Substitutions in an antibody Fv against a Bacillota ferredoxin domain

The target is a (2Fe-2S) ferredoxin domain-containing protein from Bacillota.

Target sequence: MTDLKICVGSACHLKGSYDVINIFKNCVQSRNAADEIEIKAAFCIGHCTEAVSVCFMDEIYSVNADTAENFFDDVVMSSLRS

Starting Fv, numbered sequentially along each chain: VH: QVQLQESGPGLVAPSQSLSITCTVSGFSLTTYGVNWVRQPPGKGLEWLGMIWSGGSTTYNSALKSRLSISKDNSKSQVFLKMNSLHTDDTARYYCARDDMEGMGYWGQGTTVTVSS VL: DIVLTQSPASLSASVGETVTITCRASGNILGALAWYQQKQGKSPQLLVYYGSDLADGVPSRFSGSGSGTQYSLKINSLQPDDFGSYYCQHGFGGPDTFGGGTKLEIK

Predicted structure:
Amino acid sequence: MTDLKICVGSACHLKGSYDVINIFKNCVQSRNAADEIEIKAAFCIGHCTEAVSVCFMDEIYSVNADTAENFFDDVVMSSLRS
Amino acid sequence: QVQLQESGPGLVAPSQSLSITCTVSGFSLTTYGVNWVRQPPGKGLEWLGMIWSGGSTTYNSALKSRLSISKDNSKSQVFLKMNSLHTDDTARYYCARDDMEGMGYWGQGTTVTVSS
Amino acid sequence: DIVLTQSPASLSASVGETVTITCRASGNILGALAWYQQKQGKSPQLLVYYGSDLADGVPSRFSGSGSGTQYSLKINSLQPDDFGSYYCQHGFGGPDTFGGGTKLEIK
Repeated sequence: MTDLKICVGSACHLKGSYDVINIFKNCVQSRNAADEIEIKAAFCIGHCTEAVSVCFMDEIYSVNADTAENFFDDVVMSSLRS
Repeated sequence: QVQLQESGPGLVAPSQSLSITCTVSGFSLTTYGVNWVRQPPGKGLEWLGMIWSGGSTTYNSALKSRLSISKDNSKSQVFLKMNSLHTDDTARYYCARDDMEGMGYWGQGTTVTVSS
Repeated sequence: DIVLTQSPASLSASVGETVTITCRASGNILGALAWYQQKQGKSPQLLVYYGSDLADGVPSRFSGSGSGTQYSLKINSLQPDDFGSYYCQHGFGGPDTFGGGTKLEIK
């Protein structure tokens, strides 16, 4: 079980964080990853990014609603299948 | 090692302004944000606001009109200013680093008494 | 704005008992909840984050649980060192991020 953490404490990105979380929840179900990925909402990440801050396997990424599904496939699912 | 330390005036008269400095070490203010929290004697914790690593600020909406948070990255200092003090502003004031886990690193706090 | 309602406000218990403190959020906080312990005259210390993860050095007799709007902190086998105040906090920015606190007195 690997954590996928989305920052929700960023006032500048709060609305975007909710959208990204919902997209990731849909991705977990549609890719049958519920036994591999746990989605967690995190306090503010100390690193300010241009979009929603996402932490996966100790790396911080900047993700928005337009890129969230591609990020899930290209980073999260790719890492699980390597 | 991560440390935060508050320094404030101790005693302040009503209607005056409060200024508190949080001096940090063991981390960079360009990497982590800082929260301000206060605790009146015998009462609970009240979040006042925060400043991000990038310099944006967010405030407790009930206190927003009286609060200002700023920082000097090169001096490793965060500043809290509160205007128009009331006796109800008597409290211990803390700064704490903003982490994904919450606030894992707190200063010792500094007591501010608002009294004539 | 999300408001946390913490209960009970105070609690007395004997050493060795199990106690539970609850925290209810006015909206879904998606597990972004922390618990703090504050001993008399000291700064708060982080106990639990993400709703259920223990901070470094916290004894395993502490556990956090919950999801959505309902969260709990459980202390098994209460020790004399556990007395003090406990606070929950949500990670969704804005005012009133802390619960009202629970004062735990060891009988």

All structures and effects on binding described here are computed, not measured.

Trial 1 changes light-chain A to S at position 34 and G to V at position 93. A34 rests against target F43, and G93 grazes target V8 and G9. The pair is predicted to weaken binding, and no reliable pose emerges. Serine may suit the phenyl ring poorly, or valine may crowd the target loop.

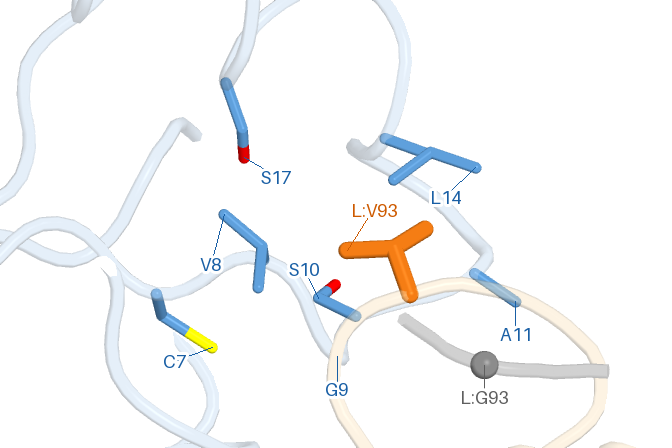
Light-chain G to V at position 93, overlaid on the earlier pose near target V8, G9 and S10, with the old side chain gray, the new one orange and target residues blue. The close-ups each come from a single predicted structure, whose polar contacts are dashed; some don't hold up in repeat predictions, and the text doesn't count them.

Trial 2 changes heavy-chain M to L at position 100, in CDR-H3. M100 lies against target K5, A42 and I45 and makes backbone hydrogen bonds with target F43 and C44. Predicted binding weakens, and the complex cannot be placed with confidence. Leucine is also hydrophobic, so its shorter, branched shape may be what fits poorly.

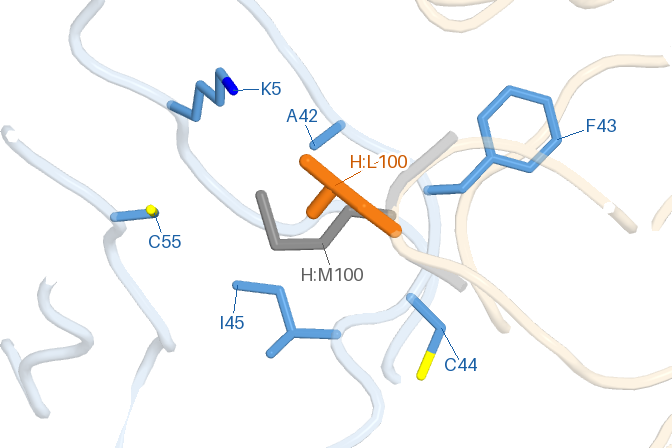
Heavy-chain M to L at position 100, overlaid on the earlier pose near target K5, A42 and I45.

Trial 3 changes heavy-chain G to E at position 54 and M to F at position 100. G54 has no lasting target contact, while M100 meets target K5, A42 and I45. Together they are predicted to weaken binding. The pose is uncertain, leaving no contacts to explain why this framework of neighboring residues takes them badly.

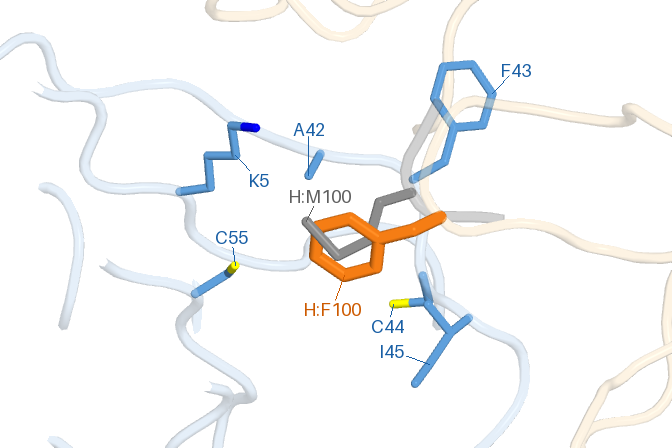
Heavy-chain M to F at position 100, with target K5, A42, F43 and I45.

Trial 4 changes light-chain L to S at position 30 and G to L at position 91. L30 touches target helix residue I21, and G91 forms a backbone hydrogen bond with target G9. Weaker binding is predicted, without a dependable pose. Serine offers the helix less hydrophobic surface, and leucine may obstruct a close backbone approach; either could be responsible.

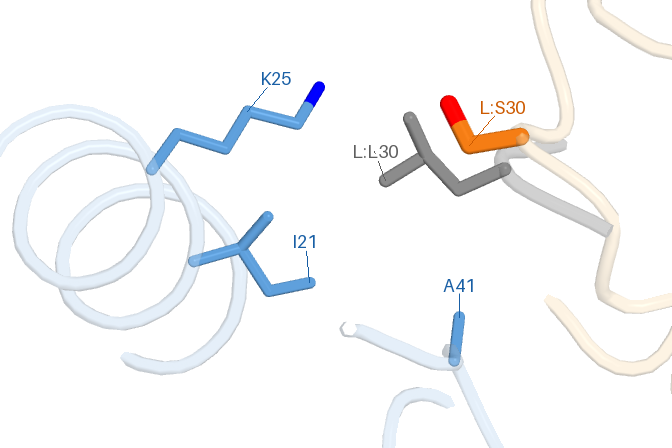
Light-chain L to S at position 30, overlaid on the earlier pose near target I21, K25 and A41.

Trial 5 changes heavy-chain D to E at position 98 and E to D at position 101, plus light-chain I to S at position 29. The old residues contact target C44, skim target F43 and skim target A41, respectively. The set is predicted to weaken binding and yields no trustworthy pose. Charge is conserved, so the length of the acids or the loss of isoleucine's bulk may matter.

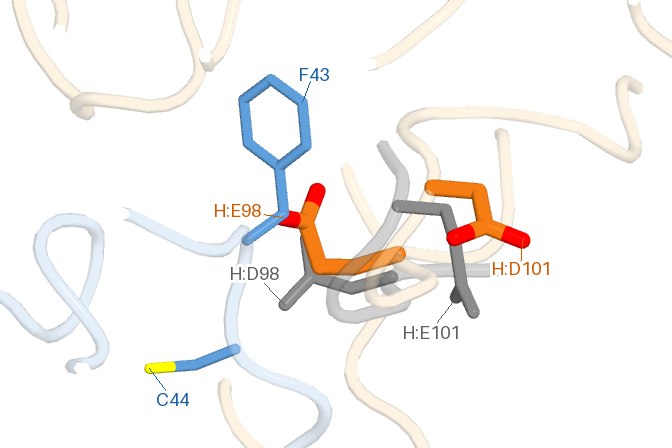
Heavy-chain D to E at position 98 and E to D at position 101, with target F43 and C44.

Trial 6 changes heavy-chain G to A at position 33 and D to K at position 99, plus light-chain F to I at position 92. G33 brushes target G46, D99 brushes target F43 and C44, and F92 sits against target V8 and L14. Binding is expected to weaken, and the pose is unresolved. Losing the ring from a hydrophobic patch is one plausible cause, the charge reversal another.

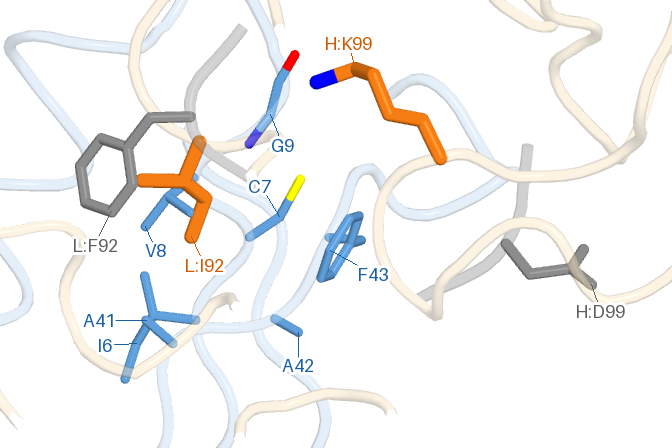
Light-chain F to I at position 92 and heavy-chain D to K at position 99, overlaid on the earlier pose near target V8, G9 and F43.

Trial 7 changes heavy-chain S to G at position 53, plus light-chain Y to I at position 50 and H to L at position 90. Heavy-chain S53 hydrogen-bonds to the backbone of target G46, Y50 covers target K5, K40 and A42, and H90 grazes target F43. The prediction is weaker binding, with no settled pose. Both a hydroxyl and a broad ring against the lysine chains are removed, and either loss could contribute.

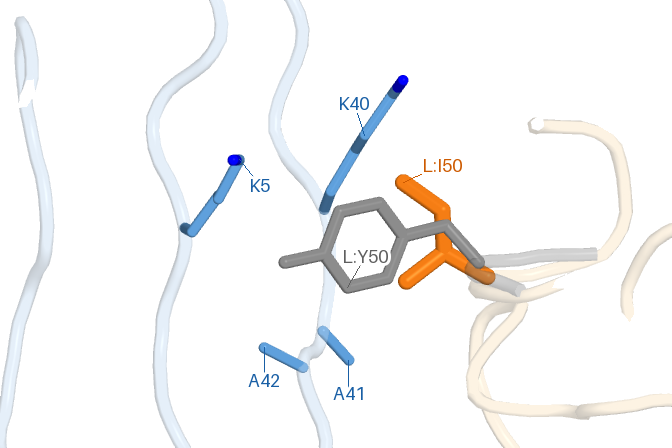
Light-chain Y to I at position 50, overlaid on the earlier pose near target K5, K40 and A42.

Trial 8 changes heavy-chain S to Y at position 53 and E to D at position 101, plus light-chain F to N at position 92. The serine bonds to target G46, the glutamate skims target F43, and the phenylalanine covers target V8 and L14. This combination is predicted to weaken binding and leaves the pose in doubt. Polar asparagine seems a poor partner for valine and leucine, though it is not tested alone.

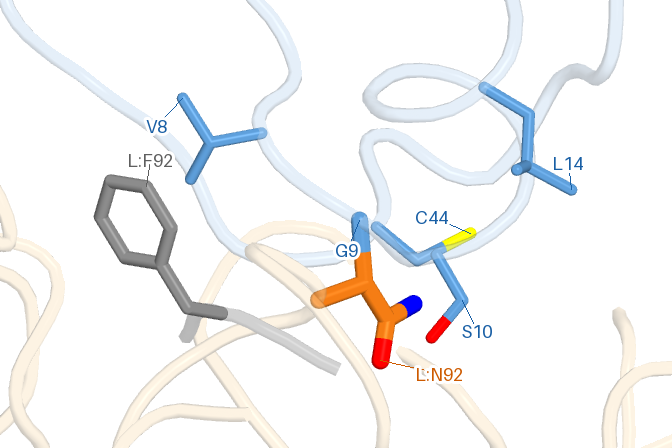
Light-chain F to N at position 92, with target V8, G9 and L14.

Trial 9 changes heavy-chain M to F at position 103 and light-chain L to M at position 30. M103 makes no persistent target contact, and L30 touches target I21. The pair is predicted to strengthen binding, and both substitutions enter the working design. M30 now reaches target Y18 as well as I21, plausibly because methionine is longer and more flexible. F103 stays off the target but could act indirectly.

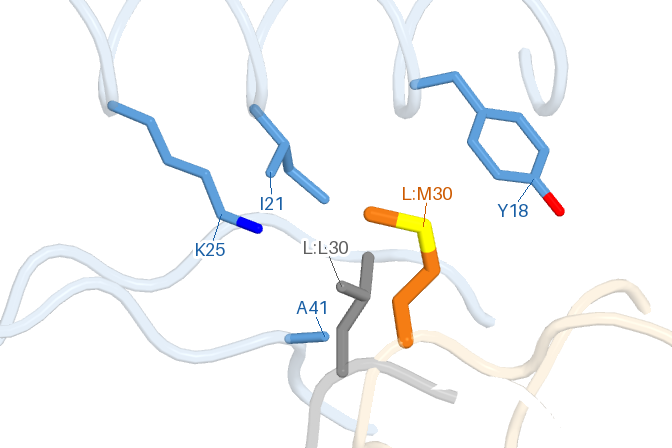
Light-chain L to M at position 30, with target Y18, I21 and A41.

Trial 10 changes heavy-chain M to E at position 100 and light-chain A to L at position 32. In the working design M100 contacts target A42, I45 and C55 and keeps its backbone bond to target F43, while A32 meets target A41. Modelled binding weakens, with no credible pose. A charge in this hydrophobic pocket is probably costly, and leucine may be too large at position 32.

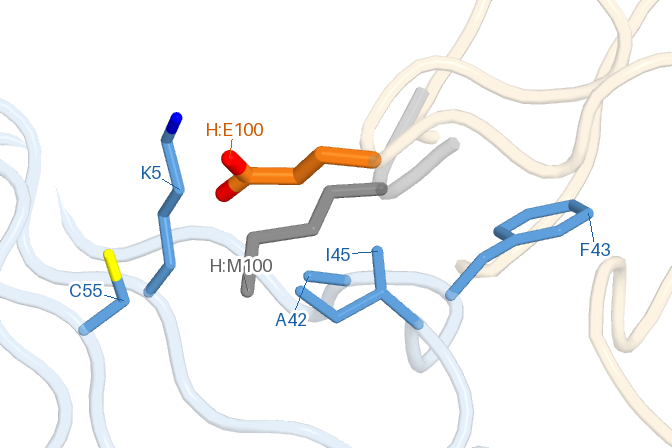
Heavy-chain M to E at position 100, overlaid on the earlier pose near target A42, I45 and C55.

Trial 11 changes only heavy-chain M to F at position 100, replacing the side chain that lies against target A42, I45 and C55. This is predicted to weaken binding greatly, and no firm pose results. With the surrounding loops as they currently stand, the rigid ring may be unable to settle where flexible methionine does.

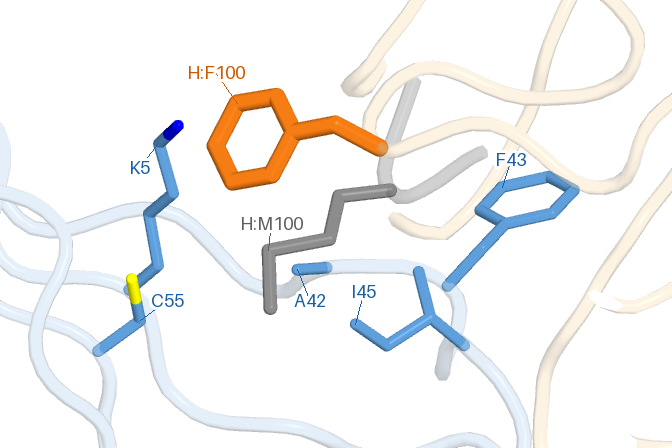
Heavy-chain M to F at position 100, overlaid on the earlier pose near target A42, I45 and C55.

Trial 12 changes heavy-chain W to Y at position 52, plus light-chain M to F at position 30 and G to Q at position 91. W52 touches target C44, M30 touches target Y18 and I21, and G91 lightly meets target V8, G9 and F43. Much weaker binding is predicted, with an unreliable pose. As in trial 4, a side chain at position 91 may lack room, but both trials also alter position 30.

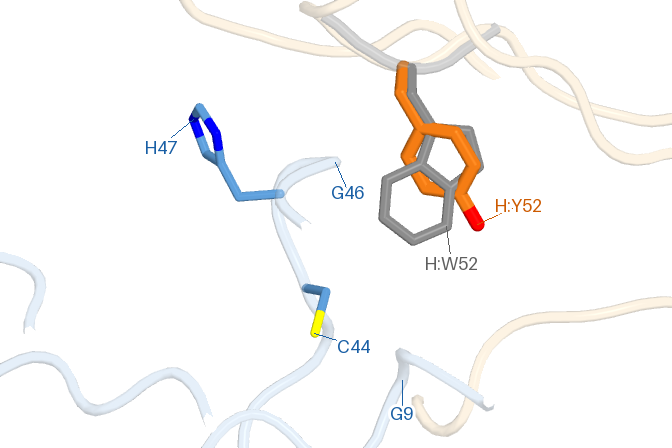
Heavy-chain W to Y at position 52, overlaid on the earlier pose near target C44, G46 and H47.

Trial 13 changes heavy-chain S to W at position 53, G to S at position 54 and M to W at position 100. The serine grazes target G46 and H47, the glycine grazes target G46, and M100 occupies its pocket. Predicted binding is about unchanged, so the working design stays. W53 lies against target G46 and H47 and bonds to the G46 backbone, while S54 makes no steady contact. W100 extends its contacts to target K5, C7 and I60, so the pocket can apparently hold a large ring. Light-chain F92 loses target L14, which may offset the gains.

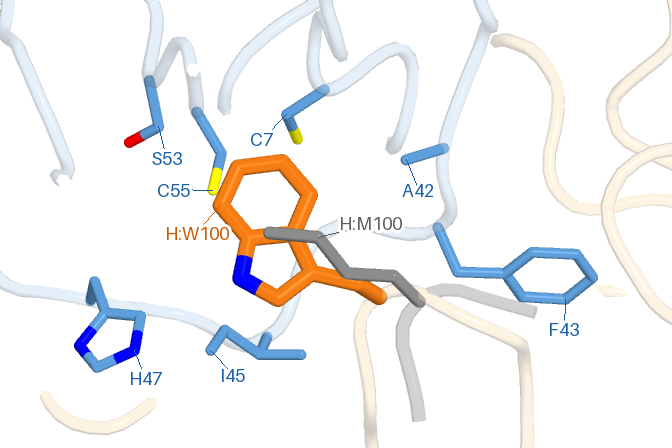
Heavy-chain M to W at position 100, with target C7, A42, I45 and C55.

Trial 14 changes heavy-chain D to A at position 98, where the aspartate only brushes target C44 and I45. This single substitution is predicted to strengthen binding and joins the working design. A98 rests against target I45. Heavy-chain G33 gains a backbone hydrogen bond with I45, and heavy-chain S53 gains hydrogen bonds with target G46 and H47. Removing a carboxylate from beside a nonpolar residue likely lets the target loop sit closer.

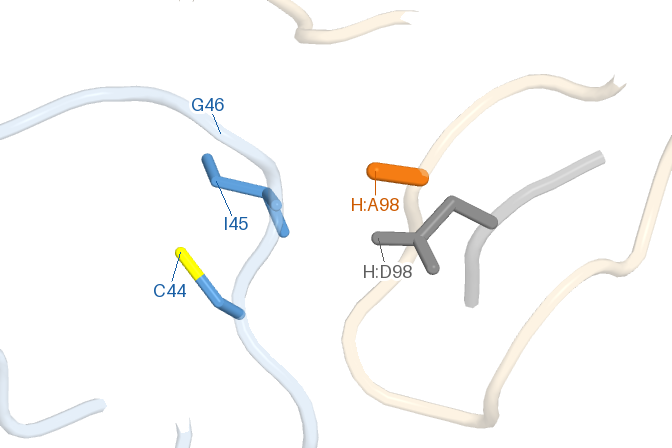
Heavy-chain D to A at position 98, with target C44, I45 and G46.

Trial 15 changes heavy-chain G to E at position 54 and M to F at position 100. G54 is clear of the target, and M100 now contacts target A42, I45, C55 and I60. The pair is predicted to strengthen binding and is carried forward. E54 meets target C48, and F100 keeps methionine's partners and the backbone bond to target F43. Heavy-chain Y32 gains target I45, while heavy-chain W52 loses target H47. The same pair fared worse in trial 3, so the background matters. A98 may help the ring seat, but the substitutions from trial 9 are also new since then.

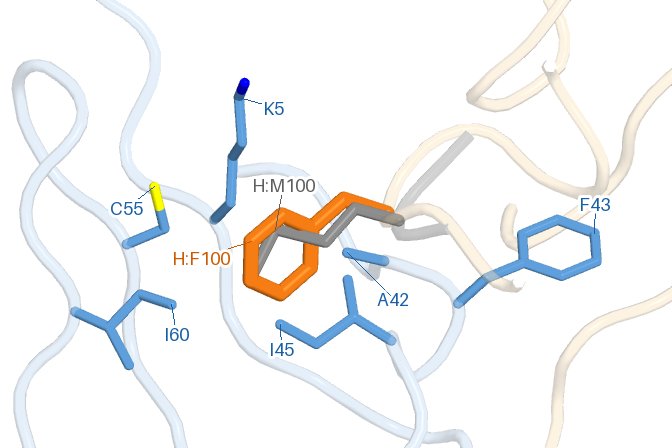
Heavy-chain M to F at position 100, with target A42, I45, C55 and I60.

Trial 16 changes heavy-chain W to E at position 52, plus light-chain G to N at position 31 and D to T at position 96. W52 spans target S10, C44, G46 and C48, G31 skims target A41, and D96 lies against target F43. Stronger binding is predicted, and all three enter the working design. E52 retains only G46 and C48, N31 has no stable contact, and T96 just grazes F43. Heavy-chain F100 adds target S53 and V54, and light-chain M30 trades target I21 for A41. Heavy-chain T30 and A98 lose target H47 and I45, respectively. The contacts give no clear explanation, though removing a charge beside F43 may help.

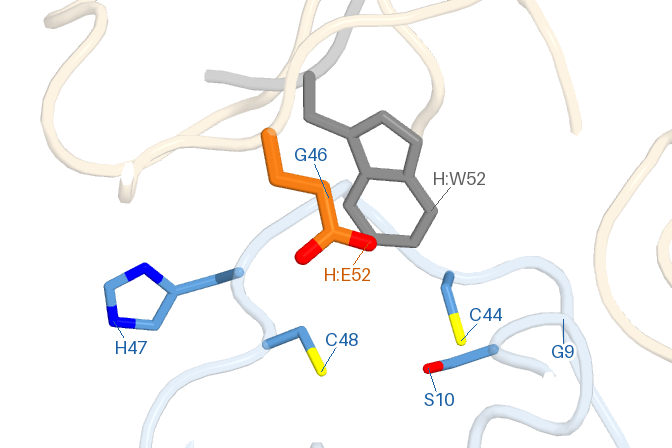
Heavy-chain W to E at position 52, with target S10, C44, G46 and C48.

Trial 17 changes heavy-chain E to D at position 52 and E to I at position 54. E52 contacts target G46 and C48, and E54 contacts target C48 and T49. Binding is predicted to stay about the same, and neither substitution is kept. D52 holds the same partners, while I54 only skims C48. Heavy-chain S53 exchanges target H47 for a hydrogen bond to the C48 backbone, and light-chain G93 gains a backbone bond with target S10. These gains and losses may cancel.

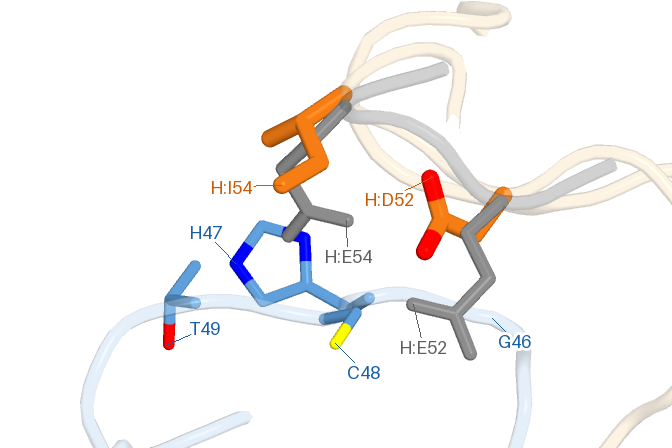
Heavy-chain E to D at position 52 and E to I at position 54, with target G46, H47, C48 and T49.

The best design is the one from trial 16, which has a confidently modelled interface and is predicted to bind far more strongly than the start. It carries heavy-chain E52, E54, A98, F100 and F103, and light-chain M30, N31 and T96.

Final sequences: VH: QVQLQESGPGLVAPSQSLSITCTVSGFSLTTYGVNWVRQPPGKGLEWLGMIESEGSTTYNSALKSRLSISKDNSKSQVFLKMNSLHTDDTARYYCARADFEGFGYWGQGTTVTVSS VL: DIVLTQSPASLSASVGETVTITCRASGNIMNALAWYQQKQGKSPQLLVYYGSDLADGVPSRFSGSGSGTQYSLKINSLQPDDFGSYYCQHGFGGPTTFGGGTKLEIK

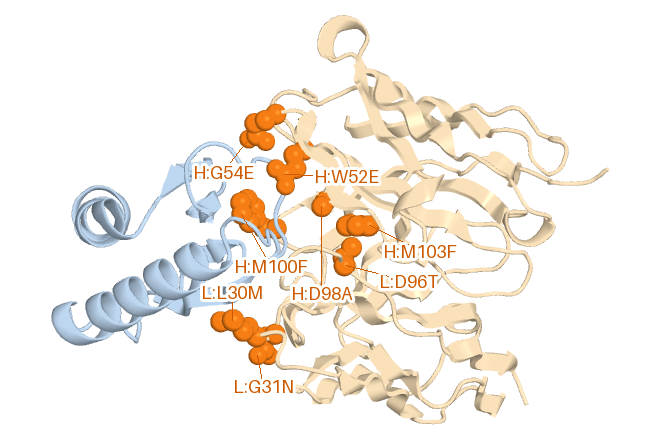
The whole final complex, with the target pale blue, the Fv pale orange and side chains that differ from the start as orange spheres.

The predictions favor a hydrophobic side chain at heavy-chain 100, filling the pocket around target A42, I45, C55 and I60 while its backbone bonds to target F43. Methionine serves, whereas phenylalanine is favored only alongside E54 in a design already carrying A98. Alanine in place of aspartate at heavy-chain 98 is the only gain traced to a single substitution. Heavy-chain T31, G33 and S53 hydrogen-bond to the target loop from I45 to H47, and heavy-chain positions 52 and 54 appear to allow some variety.

On the light chain, the predictions favor flexible, nonpolar M30 by target Y18, aromatic F92 against target V8 and L14, and Y50 against target K40. Light-chain A34 and Q89 meet target F43, and glycines at light-chain 91, 93 and 94 bond to the backbone of target V8 and G9. Heavy-chain E101 and light-chain D53 form salt bridges with target K5 and K40, respectively, though D53 also lies near the like-charged target D3.

The predictions disfavor leucine at heavy-chain 100. On the weaker evidence of combined substitutions, they also argue against a charge there, bulk at light-chain 91 or 93, and removing the rings at light-chain 50 or 92.